Designing a minibinder against a Methanomicrobia cupin

An exposed beta sheet poses a mixed chemical problem: its greasy side chains need covering, while any polar backbone groups that get buried need partners to replace water. This site, on a cupin domain-containing protein from Methanomicrobia, combines such strands with loops and a short helix. None of these binders was made or assayed, and all structures and binding effects are computed.

Target sequence: MVDLIDHFDIQGRIEYDENAPVKHDLLKTEWFNAVLVCLEAGQEIPPHPEPYAVLFIVLDGEGTITVGIERYDVTPTHVIFAPQGSVRGIAPRTRMSILGIQQPH

Starting binder, a helical design of 94 residues: HREEVEEAERRMKEVAEEILEELEEMAEESDDEATAEEIRQLIREVRNVYRFFEVILEDMREKGSDEESLEELVEAFPQLIKLVIQLFLRRNNQ

Folding the sequences together gives this model.
Amino acid sequence: MVDLIDHFDIQGRIEYDENAPVKHDLLKTEWFNAVLVCLEAGQEIPPHPEPYAVLFIVLDGEGTITVGIERYDVTPTHVIFAPQGSVRGIAPRTRMSILGIQQPH
Amino acid sequence: HREEVEEAERRMKEVAEEILEELEEMAEESDDEATAEEIRQLIREVRNVYRFFEVILEDMREKGSDEESLEELVEAFPQLIKLVIQLFLRRNNQ
Repeated sequence: MVDLIDHFDIQGRIEYDENAPVKHDLLKTEWFNAVLVCLEAGQEIPPHPEPYAVLFIVLDGEGTITVGIERYDVTPTHVIFAPQGSVRGIAPRTRMSILGIQQPH
Repeated sequence: HREEVEEAERRMKEVAEEILEELEEMAEESDDEATAEEIRQLIREVRNVYRFFEVILEDMREKGSDEESLEELVEAFPQLIKLVIQLFLRRNNQ
């Protein structure tokens, strides 16, 4: 996958909804998936465990990403790795857009 | 298939180590501590990308993969690193 931002027109897909996070499945492959997640300020994804690993790439905005017991203050272009089975969550302080690269699930 | 996965891992590790060595030198040579810390943050980000790709390699090792999938993965790794670096450069150009 060459240049995910340009290939999938990520800028054209960035969309926010005051009632809920907006998620776009950009790519699903045998070996990994890519998801664009857009959150208004305060639209948390509460910390929760998942069996799959994910790589969070912060494209825009600021907030906190939780992995296990660690809390990371993040800005563009912070990259956070959440291993298989870990608790992970997102708490946006501003509106945020995040690219998630995931194991298939 | 196992030998092919190990070769792909070696190629990806070489790319990562080369990039990390260069970044570490840049951080050590920086006169500005704020710039040095930004580079150290980028180093952590590159390591996190590598950790994720190790997970994918382990899946390929366990489930079996073909040479085409392994070559696509080996090509994708430096491209994702390039994206991370380009995003870093855009941030610091402001």

Trial 1. The first replacement was E45→L, in the binder's second helix, where glutamate lay against the target's H78 and V79. Predicted binding was far weaker. Leucine kept only the V79 contact, and binder L87 left target T77. This stretch of strand may suit a polar neighbor better than a hydrocarbon.

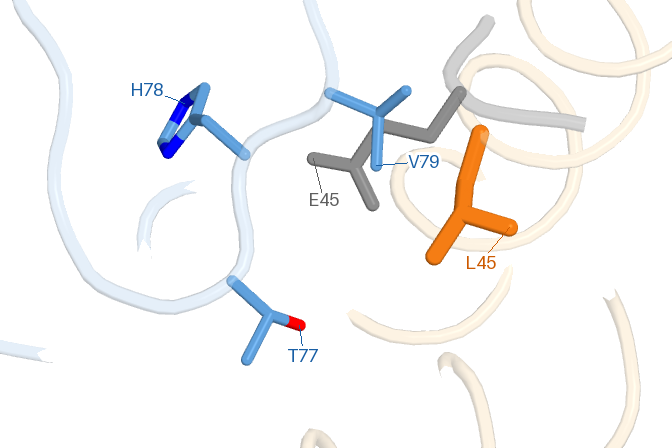
E45→L near target T77, H78 and V79, with the old side chain gray, the new one orange and target residues blue. Only one of the repeated predictions is pictured each time, with dashes for its possible hydrogen bonds; the discussion ignores those that don't recur across predictions.

Trial 2. V55→W replaced a valine that touched the target's A53, F81 and Q103. The predicted effect was strongly negative. Tryptophan reached target Q84 instead of Q103, while binder D59 and K63 came off target W31. The large ring probably crowded this part of the interface.

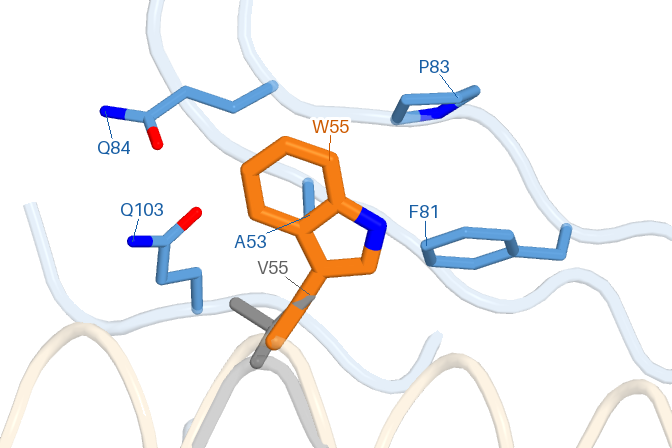
V55→W with target A53, F81, Q84 and Q103.

Trial 3. F52→S changed a ring nestled among the target's A53, V54, L55, F81, I101 and Q102. The variant scored far below the starting design. It had no reliable pose, plausibly because serine is too small and polar to cover this hydrophobic patch.

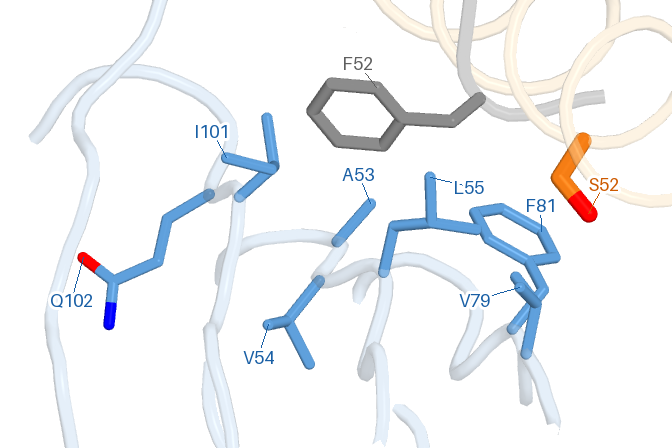
F52→S with target A53, L55, F81 and I101.

Trial 4. F52→K put a long, flexible side chain in place of the same ring. This was predicted to be highly deleterious. Again the binder could not be placed with confidence. Length seems no substitute for a flat nonpolar face, and burying a charge here would be costly.

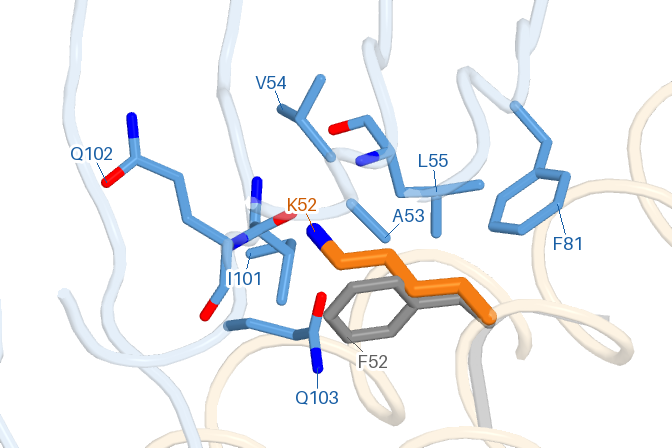
F52→K laid onto the earlier design's pose, with target A53, L55, F81 and I101.

Trial 5. E45→N returned to the glutamate beside target H78 and V79. The modelled interaction got stronger, and this design became the current lead. Asparagine kept those contacts and hydrogen-bonded to the backbone of target T77 and V79. Its short amide can both donate and accept hydrogen bonds, which likely suits the strand better than glutamate or leucine.

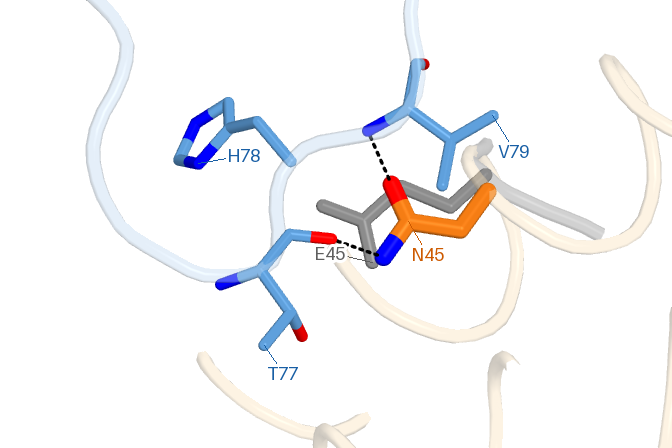
E45→N with target T77, H78 and V79.

Trial 6. F53→W enlarged a binder residue that had no consistent contact with the target. Predicted binding was weaker. Tryptophan found no steady partner either, and binder Q79 lost touch with target M1. The contacts offer no clear explanation.

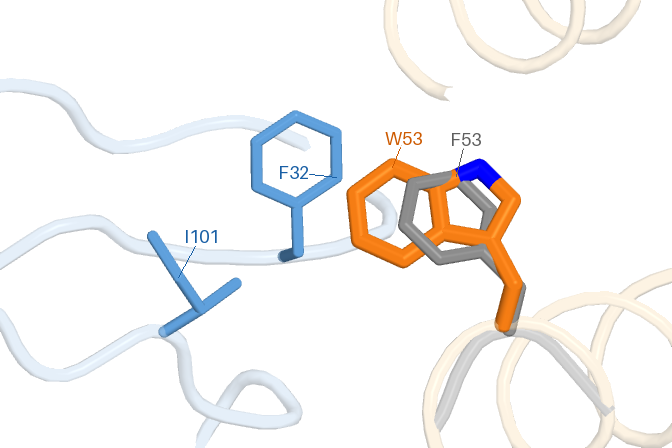
F53→W with target F32 and I101.

Trial 7. I56→V, Q86→I and R91→K came together. In the current lead, I56 rested on target F32, Q86 grazed target D3, and R91 hydrogen-bonded to the backbone of target P76. The set was predicted to be neutral and was not kept. V56 just brushed target W31, I86 had no lasting contact, and K91 lay against target T77. Binder F52 picked up target F32, perhaps offsetting the losses.

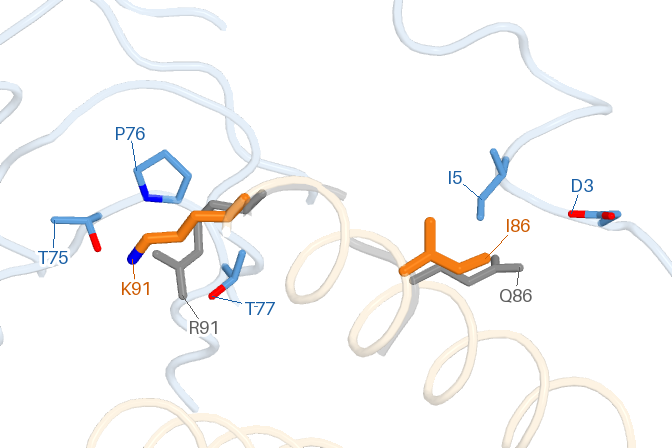
R91→K and Q86→I with target D3, I5, P76 and T77.

Trial 8. D59→Q removed the charge from a residue leaning on target W31. The variant scored level with the current lead, which stayed. Glutamine kept that contact and hydrogen-bonded to target Q103, but binder K63 slipped off W31, so gains and losses may have cancelled.

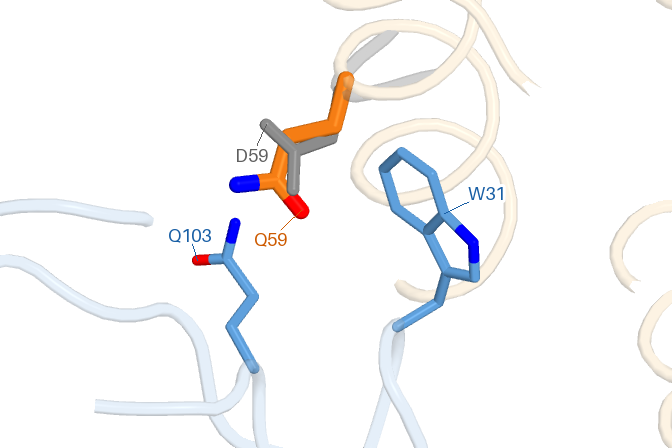
D59→Q with target W31 and Q103.

Trial 9. I56→L, D59→E and M60→A altered the far end of the second helix, where I56 touched target F32 and the other two touched target W31. The predicted effect was positive, and all three joined N45 in the current lead. L56 and A60 sat against W31, and E59 hydrogen-bonded to target Q103. Binder K63 gained a salt bridge, and binder S69 a hydrogen bond, with target E30. The helix may have fitted this loop better, though no single replacement can take the credit.

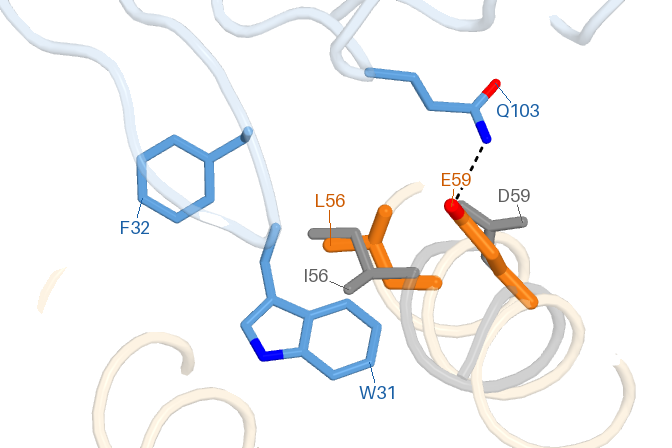
I56→L and D59→E with target W31, F32 and Q103.

Trial 10. L56→V and A60→L changed residues touching target W31, and K82→R changed one touching target I5. The modelled interaction got weaker. V56 still met W31, but L60 and R82 had no steady partners, and binder K63 lost both W31 and target E30. A poorer fit around that loop is plausible, but the replacements cannot be separated.

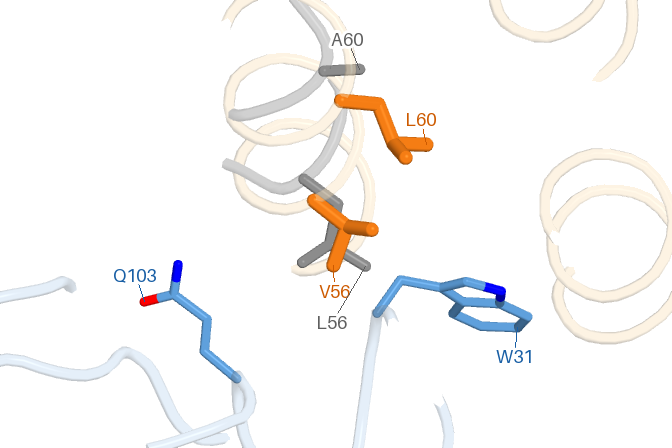
L56→V and A60→L with target W31 and Q103.

Trial 11. E17→D shortened a side chain in the first helix that had no regular contact with the target. Predicted binding was essentially unchanged, and the current lead stood. Aspartate kept the charge and also lay clear of the interface.

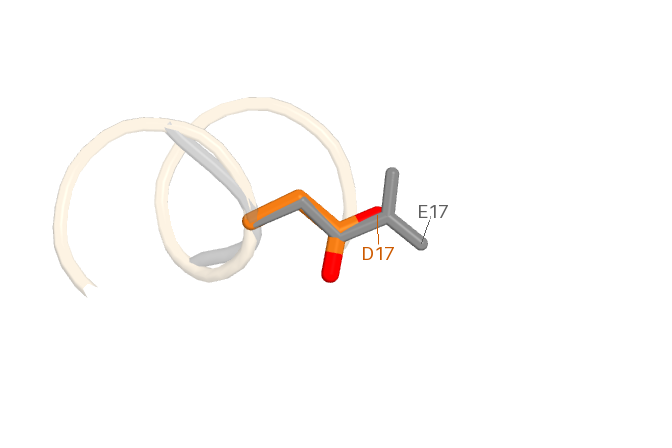
E17→D, with no target residue close enough to draw.

Trial 12. V84→I added a carbon to a third-helix residue resting on target V79. The predicted effect was neutral, so valine stayed. Isoleucine also reached target I57, but binder Q79 lost its hydrogen bonds to the backbone of target V2 and L4, possibly an even trade.

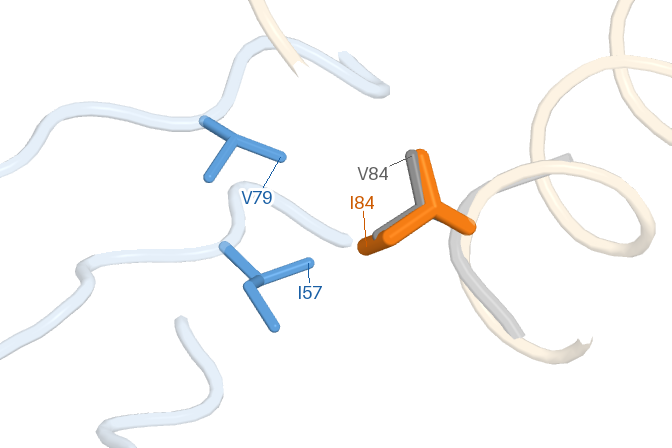
V84→I with target I57 and V79.

Trial 13. K63→Y, L73→M and Q79→S were combined. K63 had paired with target E30, both it and L73 had touched target W31, and Q79 had hydrogen-bonded to the backbone of target V2 and L4. The variant scored about the same as the current lead and was set aside. Y63 made no steady contact, M73 stayed on W31, and S79 merely touched V2. Neither the salt bridge nor those hydrogen bonds appeared essential.

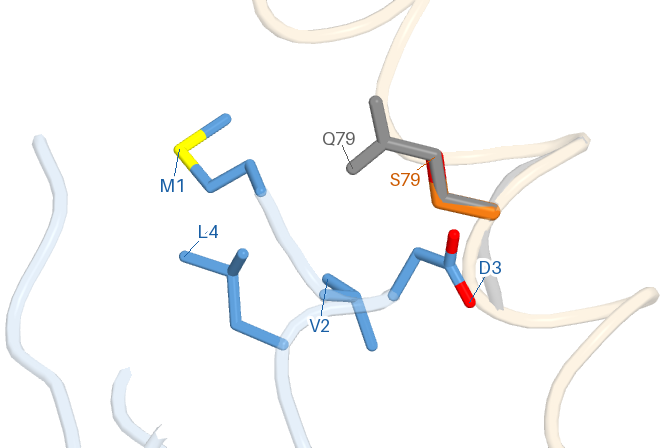
Q79→S with target M1, V2, D3 and L4.

Trial 14. L73→K, L83→F and R91→L replaced residues touching, respectively, the target's W31, its I5, and its P76 and T77. Predicted binding was much weaker. Those contacts survived and F83 added target L4 and L99, yet binder L56 and A60 left W31. The bulkier ring or the new charge beside W31 may have unseated the second helix.

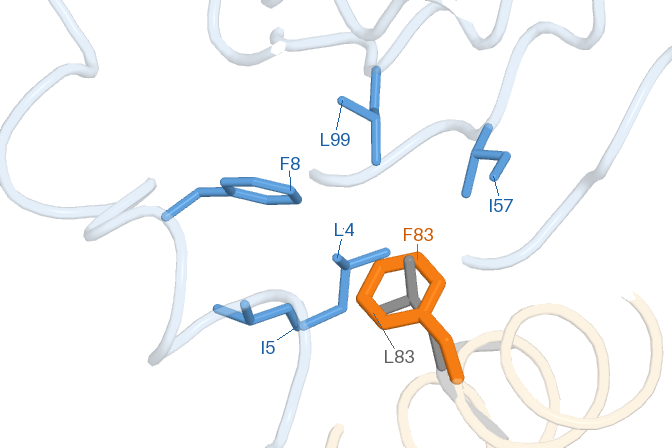
L83→F with target L4, I5, I57 and L99.

Trial 15. Q41→V, F52→Y and E72→W came next. Q41 had touched target H78, F52 had filled the hydrophobic patch, and E72 had sat near the like-charged target E30. The design scored far below the current lead. Its pose changed: V41 and Y52 had no stable contacts, while W72 took over the target's A53, F81 and I101. Tyrosine's hydroxyl may have been unwelcome there, or tryptophan may have competed for the patch.

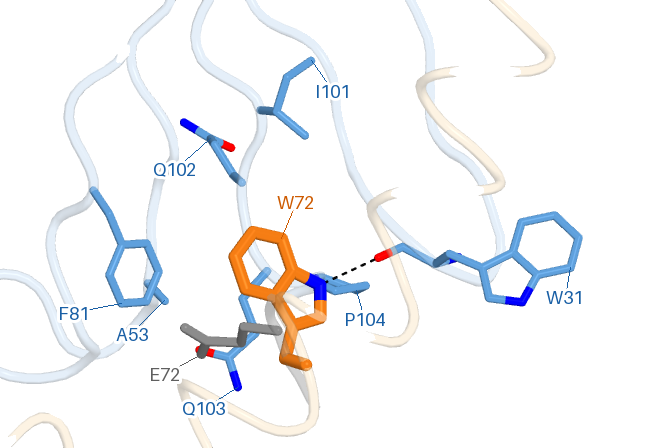
E72→W with target W31, A53, F81 and I101, the old binder laid onto the variant's pose.

Trial 16. E59→Q, L83→R and R91→K changed the partners of target Q103, I5 and P76/T77, respectively. The modelled interaction held steady, and the set was not carried forward. Q59 kept the Q103 hydrogen bond, R83 formed a salt bridge with target D6, and K91 hydrogen-bonded to the P76 backbone. Polar contacts may have made up for lost packing.

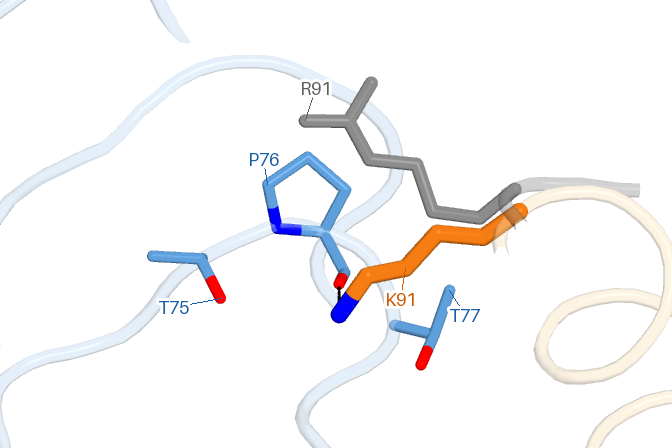
R91→K with target T75, P76 and T77.

Trial 17. E72→K reversed the charge near target E30, alongside L73→I at target W31 and K82→N at target I5. The combination was predicted to be neutral and was not adopted. I73 stayed on W31, and N82 only skimmed target M1. K72 paired with E30 as binder K63 let go, so one salt bridge apparently just replaced another.

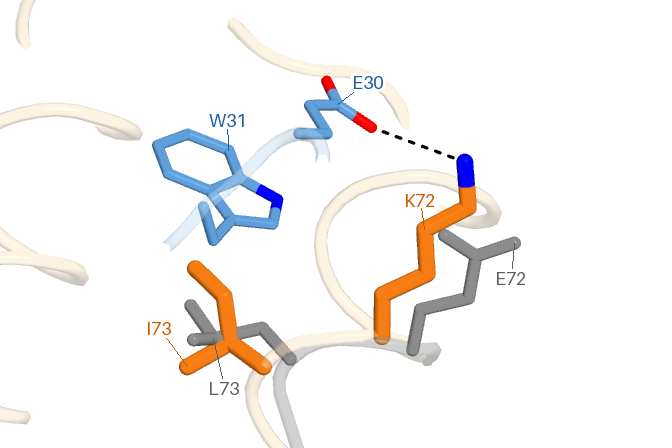
E72→K and L73→I with target E30 and W31.

The best design overall came from trial 9 and carried E45→N, I56→L, D59→E and M60→A. Its predicted binding was far stronger than the starting design's, with a confidently modelled interface.

Final sequence: HREEVEEAERRMKEVAEEILEELEEMAEESDDEATAEEIRQLIRNVRNVYRFFEVLLEEAREKGSDEESLEELVEAFPQLIKLVIQLFLRRNNQ

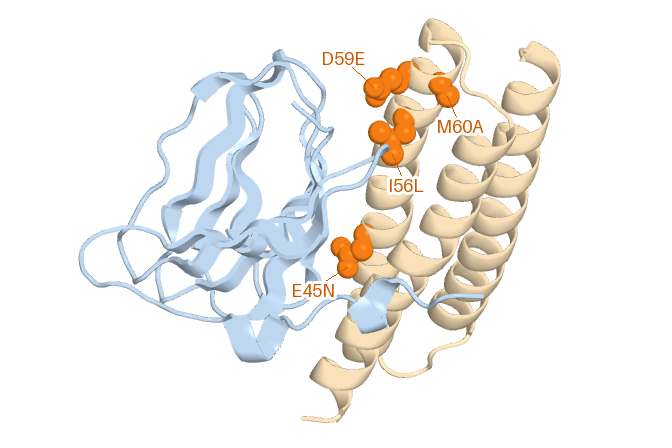
The final complex, with the target pale blue, the binder pale orange and side chains that differ from the start as orange spheres.

The predictions favor phenylalanine at binder position 52, covering the target's A53, L55, F81 and I101, with a compact valine beside it at 55. They favor asparagine at 45, which, like binder N48, hydrogen-bonds to the target's strand backbone around V79. Near target W31 and Q103, they favor leucine at 56, a polar glutamate at 59 and a small alanine at 60, supported only as a set. Extra packing from 84 and alternative salt bridges brought no predicted gain. The replacements to avoid, by these predictions, are serine or lysine at 52, leucine at 45, and tryptophan at 53 or 55.